# Nanobody design against a bacterial polymerase beta nucleotidyltransferase domain-containing protein

Target, a polymerase beta nucleotidyltransferase domain-containing protein: MTKKINFEKKTIKKICEENDIKYLGLFGSYARNEANQKSDVDLLVSFIKSKGFFELVQIENKFSKAFNVKVDLVTKNALNVYLKPYVNKDLKTLYNVNTR

Starting nanobody, numbered sequentially along the chain: QVQLVESGGGSVQAGGSLRLSCAASGSTSSILNMGWFRQAPGKEREGVAALNIRKGSTYYADSVKGRFTVSLDNAKNTVYLQMNSLKPEDTALYYCAAKGVWYGPGRQELPRIYWGQGTQVTVSA

Modelled complex:
């Protein structure tokens, strides 16, 4: 049985603006509509300015609360050449600072 | 996968000391950061102390600077939090966290933050 989450745009925009997020994308099982009750939400993120470990944990928690599910936040600069195709094949944009 | 197991929590009088341990197992060579977070009843979880594994640099919340020391035993893949001059305000559930990099294909191997189950610290006046 697949699980679906409402990725409400106003909530996402607020969190992204408050935390200097440049890009936020959904990938993994939720992006493929294959998520179950055990699935975490996988989010790819990049920031306008660097974030430390404490800040990353805080931001991940904000998304987890907003979606009422465990969120795994993956920074774009942590992707290597082998990871990029895996992430990009499913990627769905949730927020981009450069679009309206 | 990384698994984190905390130990060393307990009850102590104000002014006392405790040492928390966090043993990491599994894919530990990928860990970039390890640290401690805490959550008191009715409050948000907050960062306490952390270190960068490769550089050895450390970070502390202002409220614990000079009283708490985070350290690493690379041979045991264990991070410690030495807590001195404890105050009632330090009462909280203390969590170990680790941030790793992705190793290969599969969602369980993506860069993510891993959490322990938490260990309670209670400081009485």
């Amino acid at each position: 049985m697949t699980k679906k989450i409402n990725f409400e745009k106003k909530t996402i925009k607020k969190i992204c603006e408050e935390n200097d997020i440049k890009y936020l994308g959904l990938f993994g099982s939720y992006a493929r509509n294959e998520a179950n009750q055990k699935s975490d939400v996988d989010l790819l993120v990049s920031f306008i300015k660097s974030k430390g470990f404490f800040e990353l944990v805080q931001i991940e928690n904000k998304f987890s609360k907003a979606f009422n599910v465990k969120v795994d936040l993956v920074t774009k600069n942590a992707l290597n050449v082998y990871l990029k195709p895996y992430v990009n094949k499913d990627l769905k944009t949730l927020y981009n600072v450069n679009t309206r | 996968q990384v698994q984190l197991v905390e130990s060393g929590g307990g009850s102590v009088q104000a002014g006392g000391s405790l040492r928390l341990s966090c043993a990491a197992s599994g894919s530990t060579s990928s860990i970039l950061n390890m640290g401690w977070f805490r959550q008191a009843p009715g409050k948000e979880r907050e960062g306490v102390a952390a270190l960068n594994i490769r550089k050895g640099s450390t970070y502390y919340a202002d409220s614990v600077k000079g009283r708490f020391t985070v350290s690493l035993d690379n041979a045991k893949n264990t991070v410690y939090l030495q807590m001195n001059s404890l105050k009632p305000e330090d009462t909280a559930l203390y969590y170990c966290a680790a941030k790793g990099v992705w190793y290969g294909p599969g969602r369980q191997e993506l860069p993510r933050i891993y959490w322990g189950q938490g260990t309670q610290v209670t400081v009485s006046a």

All structures and binding effects described here were computed, and none was measured.

## Step 1: N33F, R107Y, R112W

The nanobody carrying N33F, R107Y and R112W ranked far lower than the start. Its N33 had rested against target F53 and its R112 had formed a salt bridge with target D72, while R107 had no lasting contact. The variant could not be placed reliably on the target. Tryptophan cannot supply the charge pairing, but the mutations could not be judged separately.

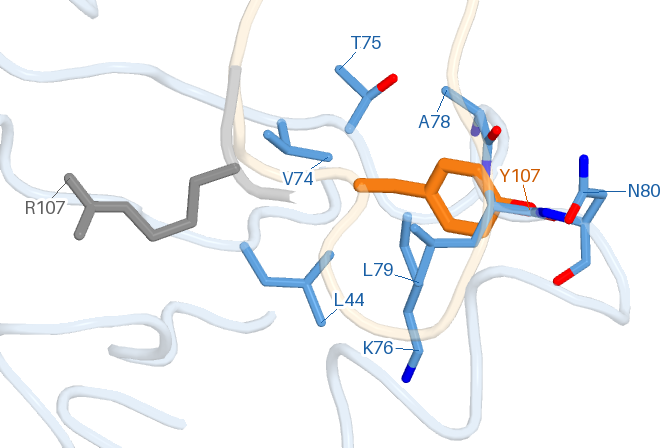
R107Y near target residues 74–80, with the variant laid onto the earlier pose (old side chain gray, new one orange, target residues blue). Throughout, dashed lines are the polar contacts of just the one model drawn; the text counts only contacts that most of the models share.

## Step 2: L110V

L110V underperformed the start in silico. The binder's L110, in CDR3, had lain against target F27, and with valine the binding mode became uncertain. A shorter side chain that branches next to the backbone may have suited this loop less well.

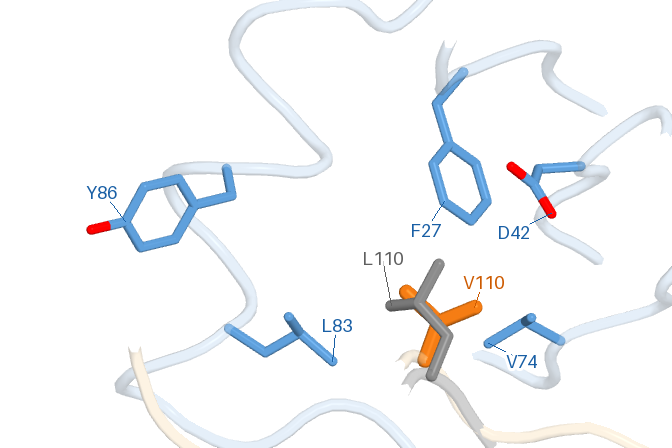
L110V with target F27, V74, L83 and Y86.

## Step 3: A97W

With A97W, the design ranked much lower. The binder's A97, at the base of CDR3, had set its methyl group against target F53. Tryptophan gave no dependable complex, probably because its rings needed the space occupied by F53.

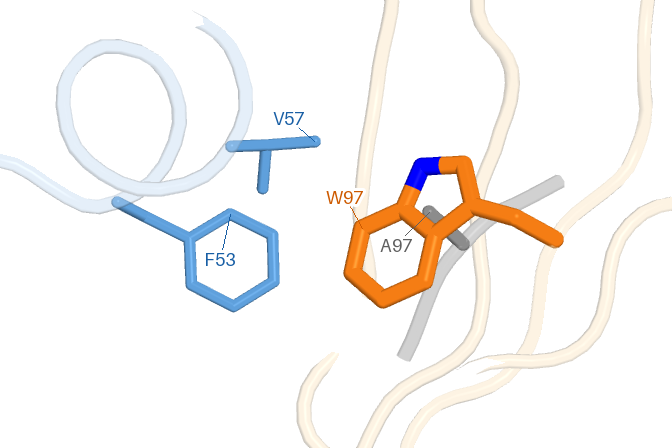
A97W with target F53 and V57.

## Step 4: M34I, A98P, I113Y

Together, M34I, A98P and I113Y underperformed by a wide margin in silico. Binder M34 and A98 had only grazed target F53, whereas I113 had nestled against F53 and V57. No clear pose emerged. Proline may have distorted the base of CDR3, or tyrosine may have crowded the target helix.

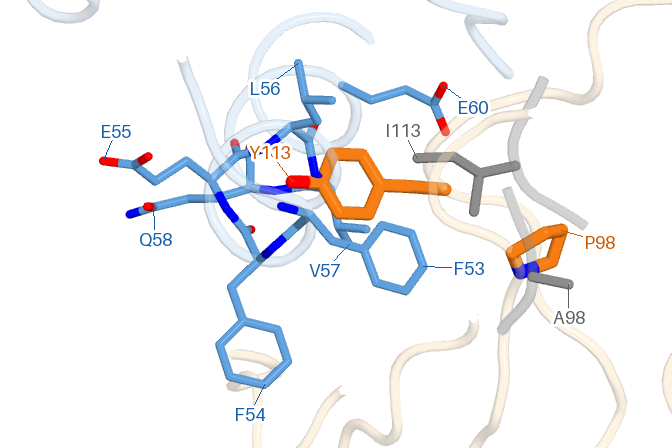
I113Y and A98P near target F53, L56, V57 and E60, with the variant laid onto the earlier pose.

## Step 5: A97Y

A97Y ranked far below the start. As with tryptophan, the alanine's contact with target F53 gave way to an unresolved binding mode, suggesting that binder position 97 had no room for an aromatic ring.

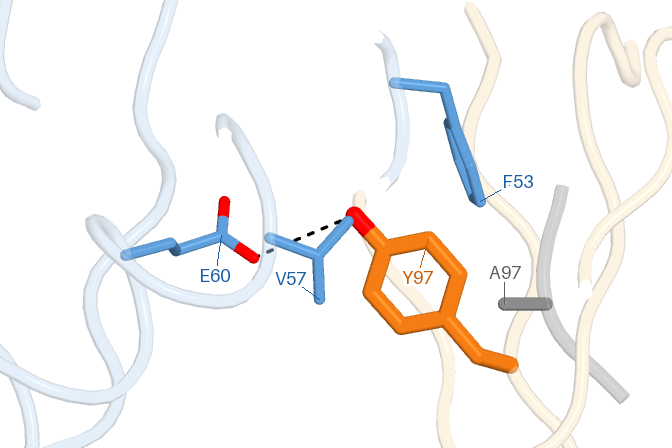
A97Y with target F53, V57 and E60.

## Step 6: R107H

R107H ranked about level with the start and was not kept. Neither arginine nor histidine at this CDR3 position engaged the target steadily. Binder Y103 gained a contact with target Y82, without evident benefit.

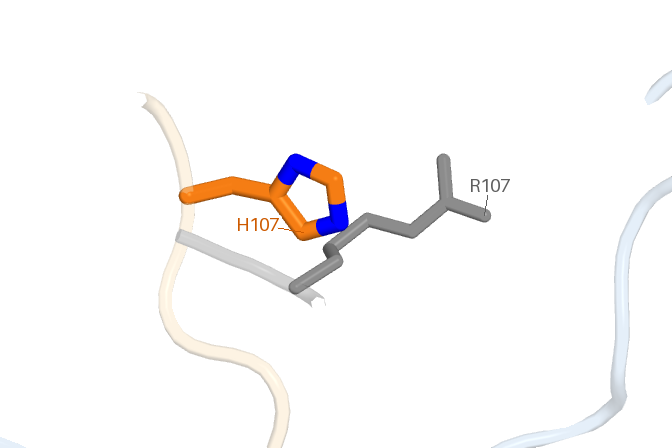
R107H, with the old binder laid onto the new pose and no target residue near enough to draw.

## Step 7: R107F, L110F, I113F

The combination of R107F, L110F and I113F ranked far lower. Binder L110 had met target F27, I113 had met target F53 and V57, and R107 had lacked a regular partner. The variant had no trustworthy pose. Phenylalanine preserves the nonpolar character of leucine and isoleucine, so size or shape may have been the obstacle.

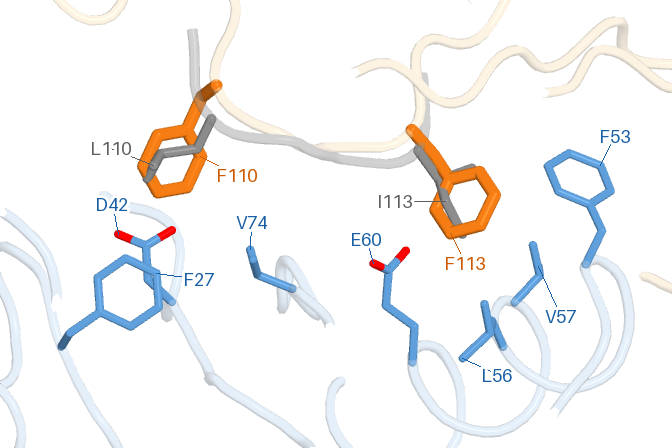
I113F and L110F with target F27, F53, L56, V57 and V74.

## Step 8: Y59N, G104Y, L110M

Y59N, G104Y and L110M left the ranking essentially unchanged, and the start remained the best design so far. The pose shifted. Binder N59 brushed target F54 as the tyrosine had, Y104 lost glycine's marginal contact with target L83, and M110 no longer held target F27. The F27 contact thus seemed dispensable, and its loss alone was unlikely to explain L110V.

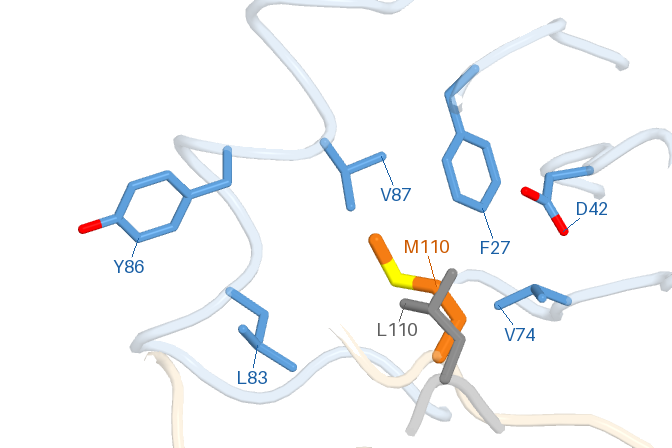
L110M with target F27, V74, L83 and Y86.

## Step 9: G106I, R112I, I113L

The variant with G106I, R112I and I113L underperformed in silico. Binder G106 had made no stable contact, but the other mutations removed the charge facing target D72 and reshaped the side chain against target F53 and V57. Either could have contributed to the poorly defined complex.

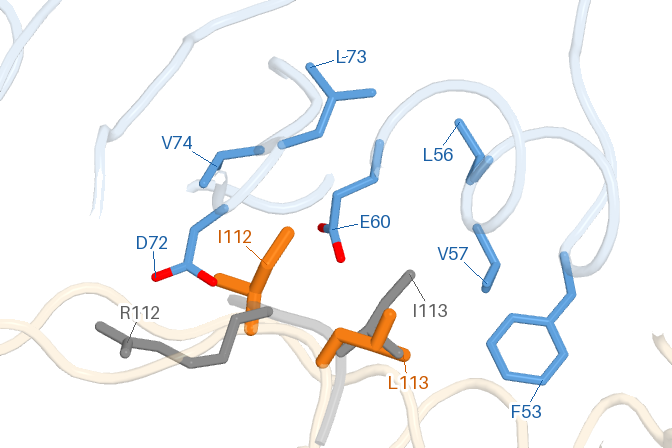
I113L and R112I with target F53, L56, V57 and D72.

## Step 10: G35D

G35D ranked much lower than the start. The binder's G35, in CDR1, had sat at the edge of target F53, and aspartate left the pose in doubt. Glycine probably left room for that ring, whereas aspartate added bulk and charge in nonpolar surroundings.

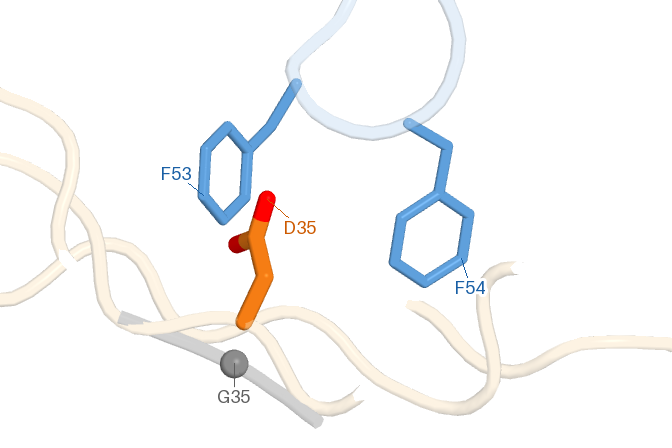
G35D with target F53 and F54, the variant laid onto the earlier pose.

## Step 11: A97V, K99R, R112W

A97V, K99R and R112W together underperformed heavily in silico. Binder A97 had touched target F53, K99 had lain along target F53 and L56, and R112 had paired with target D72. No credible pose remained. The mutations added bulk around F53 and removed the salt bridge, and their effects could not be separated.

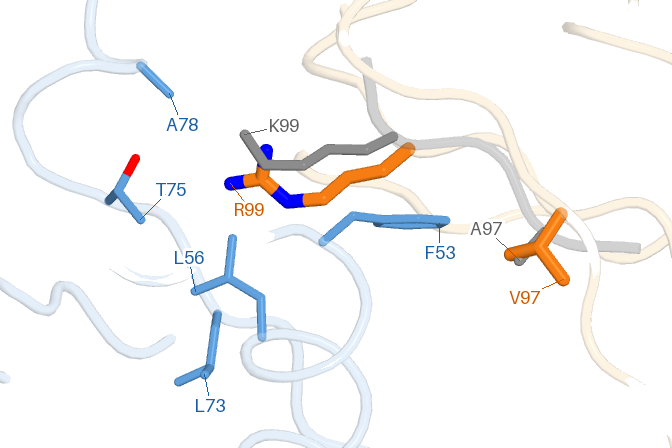
K99R and A97V with target F53, L56 and L73.

## Step 12: G106R

G106R outperformed the start in silico and became the best design so far. Like the glycine, the arginine had no consistent target contact. Elsewhere in CDR3, however, V101 now met target A78 and W102 met target N80. Replacing a flexible glycine may have steadied the loop, an indirect effect.

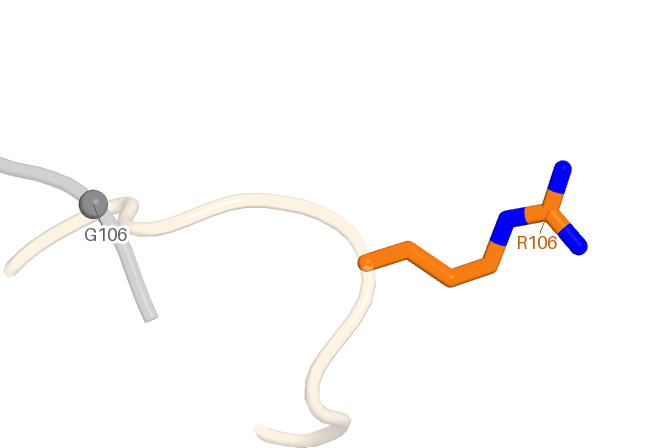
G106R, with the old binder laid onto the new pose and no target residue within drawing distance.

## Step 13: Y59S, V101I, Y103L

Added to the G106R design, Y59S, V101I and Y103L ranked lower. Binder positions 59 and 103 kept their faint contacts with target F54 and N80, respectively, but I101 lost valine's contact with target A78. Binder W102 also left target N80 and Y82, and R112 came close to the like-charged target K70. These changes suggested a less favorable seating of CDR3.

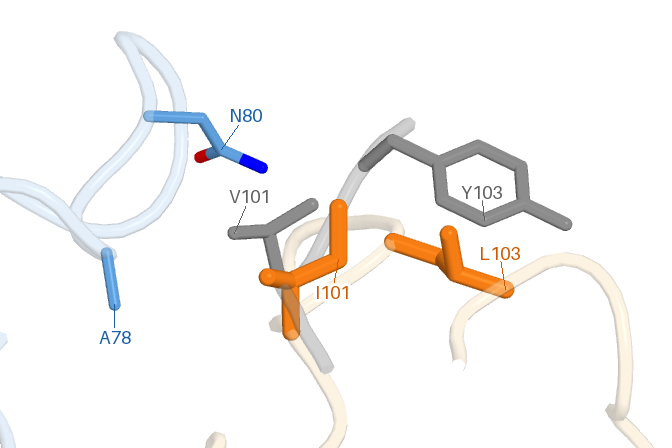
V101I and Y103L with target A78 and N80.

## Step 14: K99L, P105W, I113L

With K99L, P105W and I113L, the design ranked far below its G106R parent. Binder K99 and I113 had both covered target F53 and L56, with I113 also reaching V57, while P105 had leaned on target Y82. The new complex was too uncertain to interpret. Hydrophobic replacements were apparently not enough to preserve the fit.

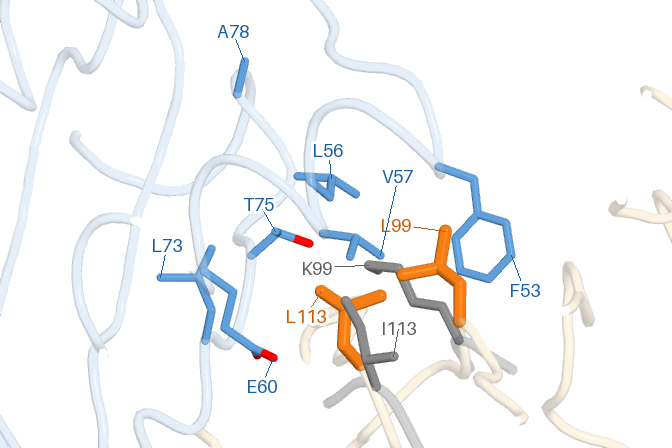
I113L and K99L with target F53, L56 and V57.

## Step 15: G104A

G104A underperformed the G106R design in silico. The binder's glycine had skimmed target N80; alanine made no steady contact, and binder W102 lost target N80 and Y82. The methyl group may have disturbed this arrangement of the loop, although tyrosine had been tolerated here in step 8, with other mutations and a shifted pose.

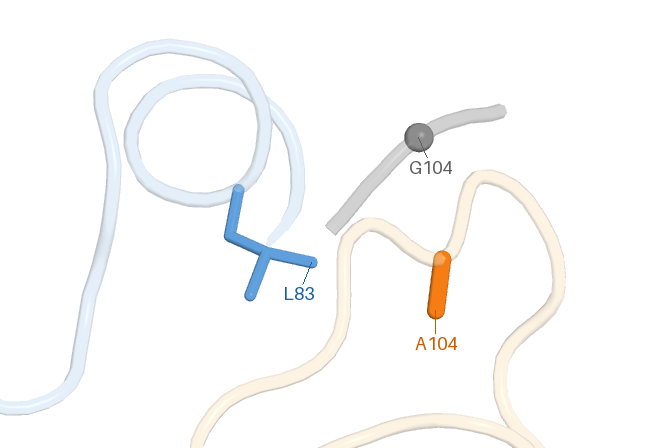
G104A near target L83, with the old binder laid onto the new pose.

## Step 16: G35V, A50M, P111L

The set G35V, A50M and P111L ranked much lower. Binder G35 had bordered target F53, A50 in CDR2 had touched target F54, and P111 had sat against target V74, A78 and L83. The variant found no convincing placement. Every mutation enlarged a side chain, so crowding was plausible, though its source was unclear.

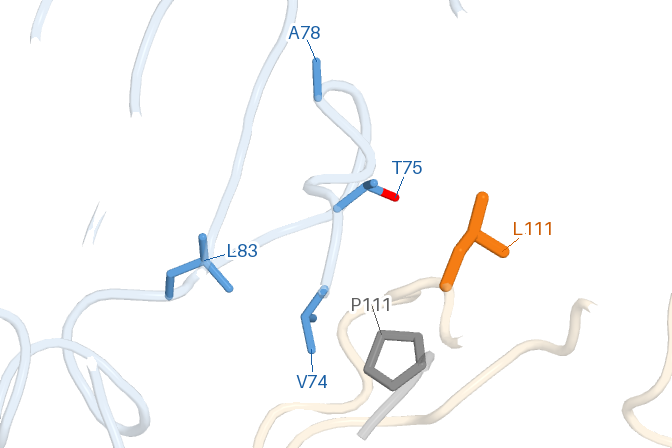
P111L with target V74, T75, A78 and L83.

## Step 17: P111A

P111A ranked higher than the G106R design and was carried forward. The binder's proline contacts with target V74, A78 and L83 gave way to a hydrogen bond between the backbones of A111 and target T75. Alanine has the backbone NH that proline lacks, which probably let CDR3 pair with this target strand. Leucine has it too, but was never tried alone.

The pose shifted, bringing binder A50 onto target F53, W102 onto V74 and L110 onto K76. In exchange, binder A97 left target F53, V101 left A78, and W102 lost a backbone hydrogen bond with N80.

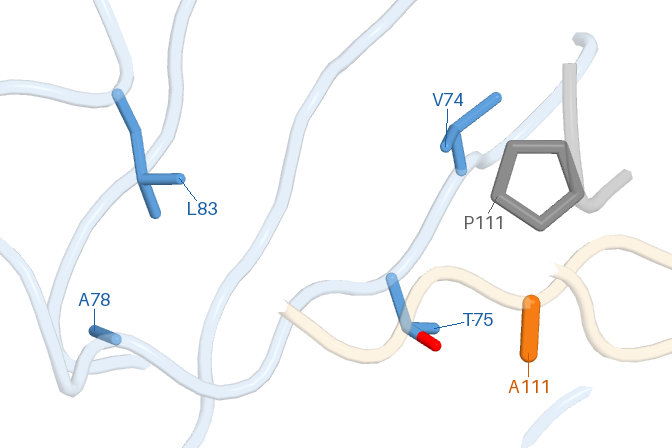
P111A with target V74, T75, A78 and L83.

## Step 18: N33D, M34L, W102F

N33D, M34L and W102F outperformed the P111A design in silico, giving a new best design so far. Binder D33 stayed against target F53, L34 remained at its fringe, and the smaller ring of F102 still covered target V74. Binder E109 gained a contact with target N77, while Q108 lost target L83. These modest differences did not clearly explain the gain or single out a mutation.

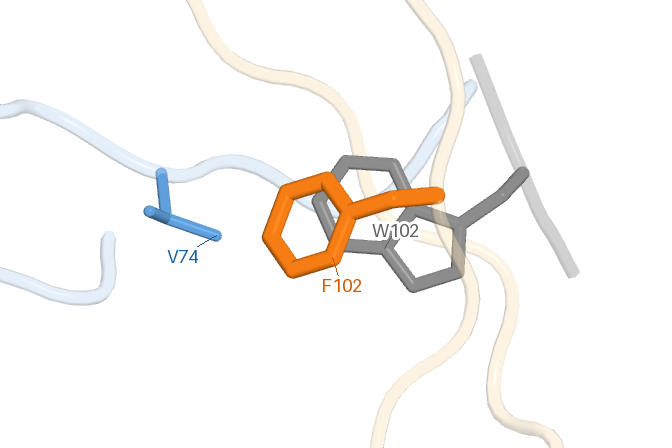
W102F with target V74.

## Step 19: G35Y

G35Y ranked far lower than the step 18 design and was dropped. Where the binder's glycine had just reached target F53, tyrosine left no well-defined complex. Aspartate alone and valine in combination had fared similarly, pointing to a lack of space at this position.

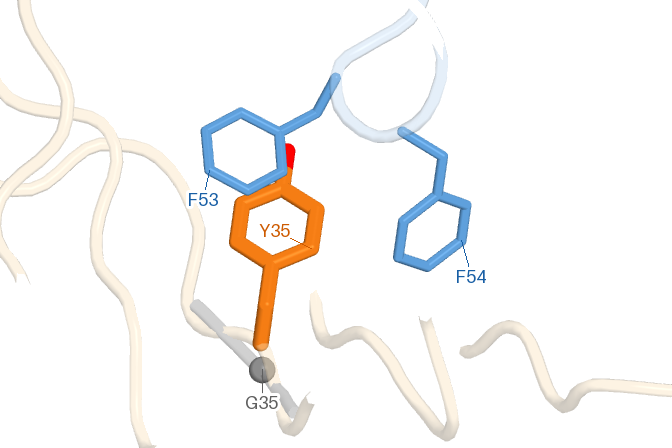
G35Y with target F53 and F54.

## The final design

The best design overall came from step 18 and carried N33D, M34L, W102F, G106R and P111A. It ranked far higher than the start, with a confidently predicted interface.

Final sequence: QVQLVESGGGSVQAGGSLRLSCAASGSTSSILDLGWFRQAPGKEREGVAALNIRKGSTYYADSVKGRFTVSLDNAKNTVYLQMNSLKPEDTALYYCAAKGVFYGPRRQELARIYWGQGTQVTVSA

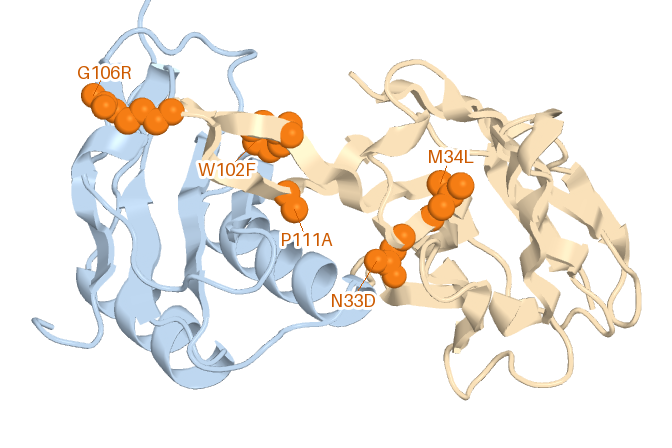
The final complex, with the target pale blue, the binder pale orange and side chains that differ from the start as orange spheres.

## What the predictions favor against this target

The predictions favored a close, largely nonpolar fit around the target's helical F53, F54, L56 and V57. The binder supplied aromatic F37, Y59 and W115, aliphatic A50 and I113, and the long side chain of K99, with D33 also against F53. Its framework R45 added a backbone hydrogen bond with target N61, while the starting salt bridge from binder E44 to target K65 did not persist.

They also favored running CDR3 along target residues 72–77. This used positive R112 opposite target D72, nonpolar F102 and L110 over target V74, and E109 hydrogen-bonded to target N77. Alanine at binder position 111 offered a free backbone NH near target T75, and arginine at 106 seemed to help indirectly.

The clearest things to avoid were a side chain at binder position 35, an aromatic ring at 97, valine at 110 and alanine at 104. Every variant that replaced binder K99, R112 or I113 also ranked lower, though always alongside other mutations, so keeping them is a more tentative preference. Overall, the predictions favored leaving room for target F53 and pairing with the target's backbone over adding hydrophobic bulk.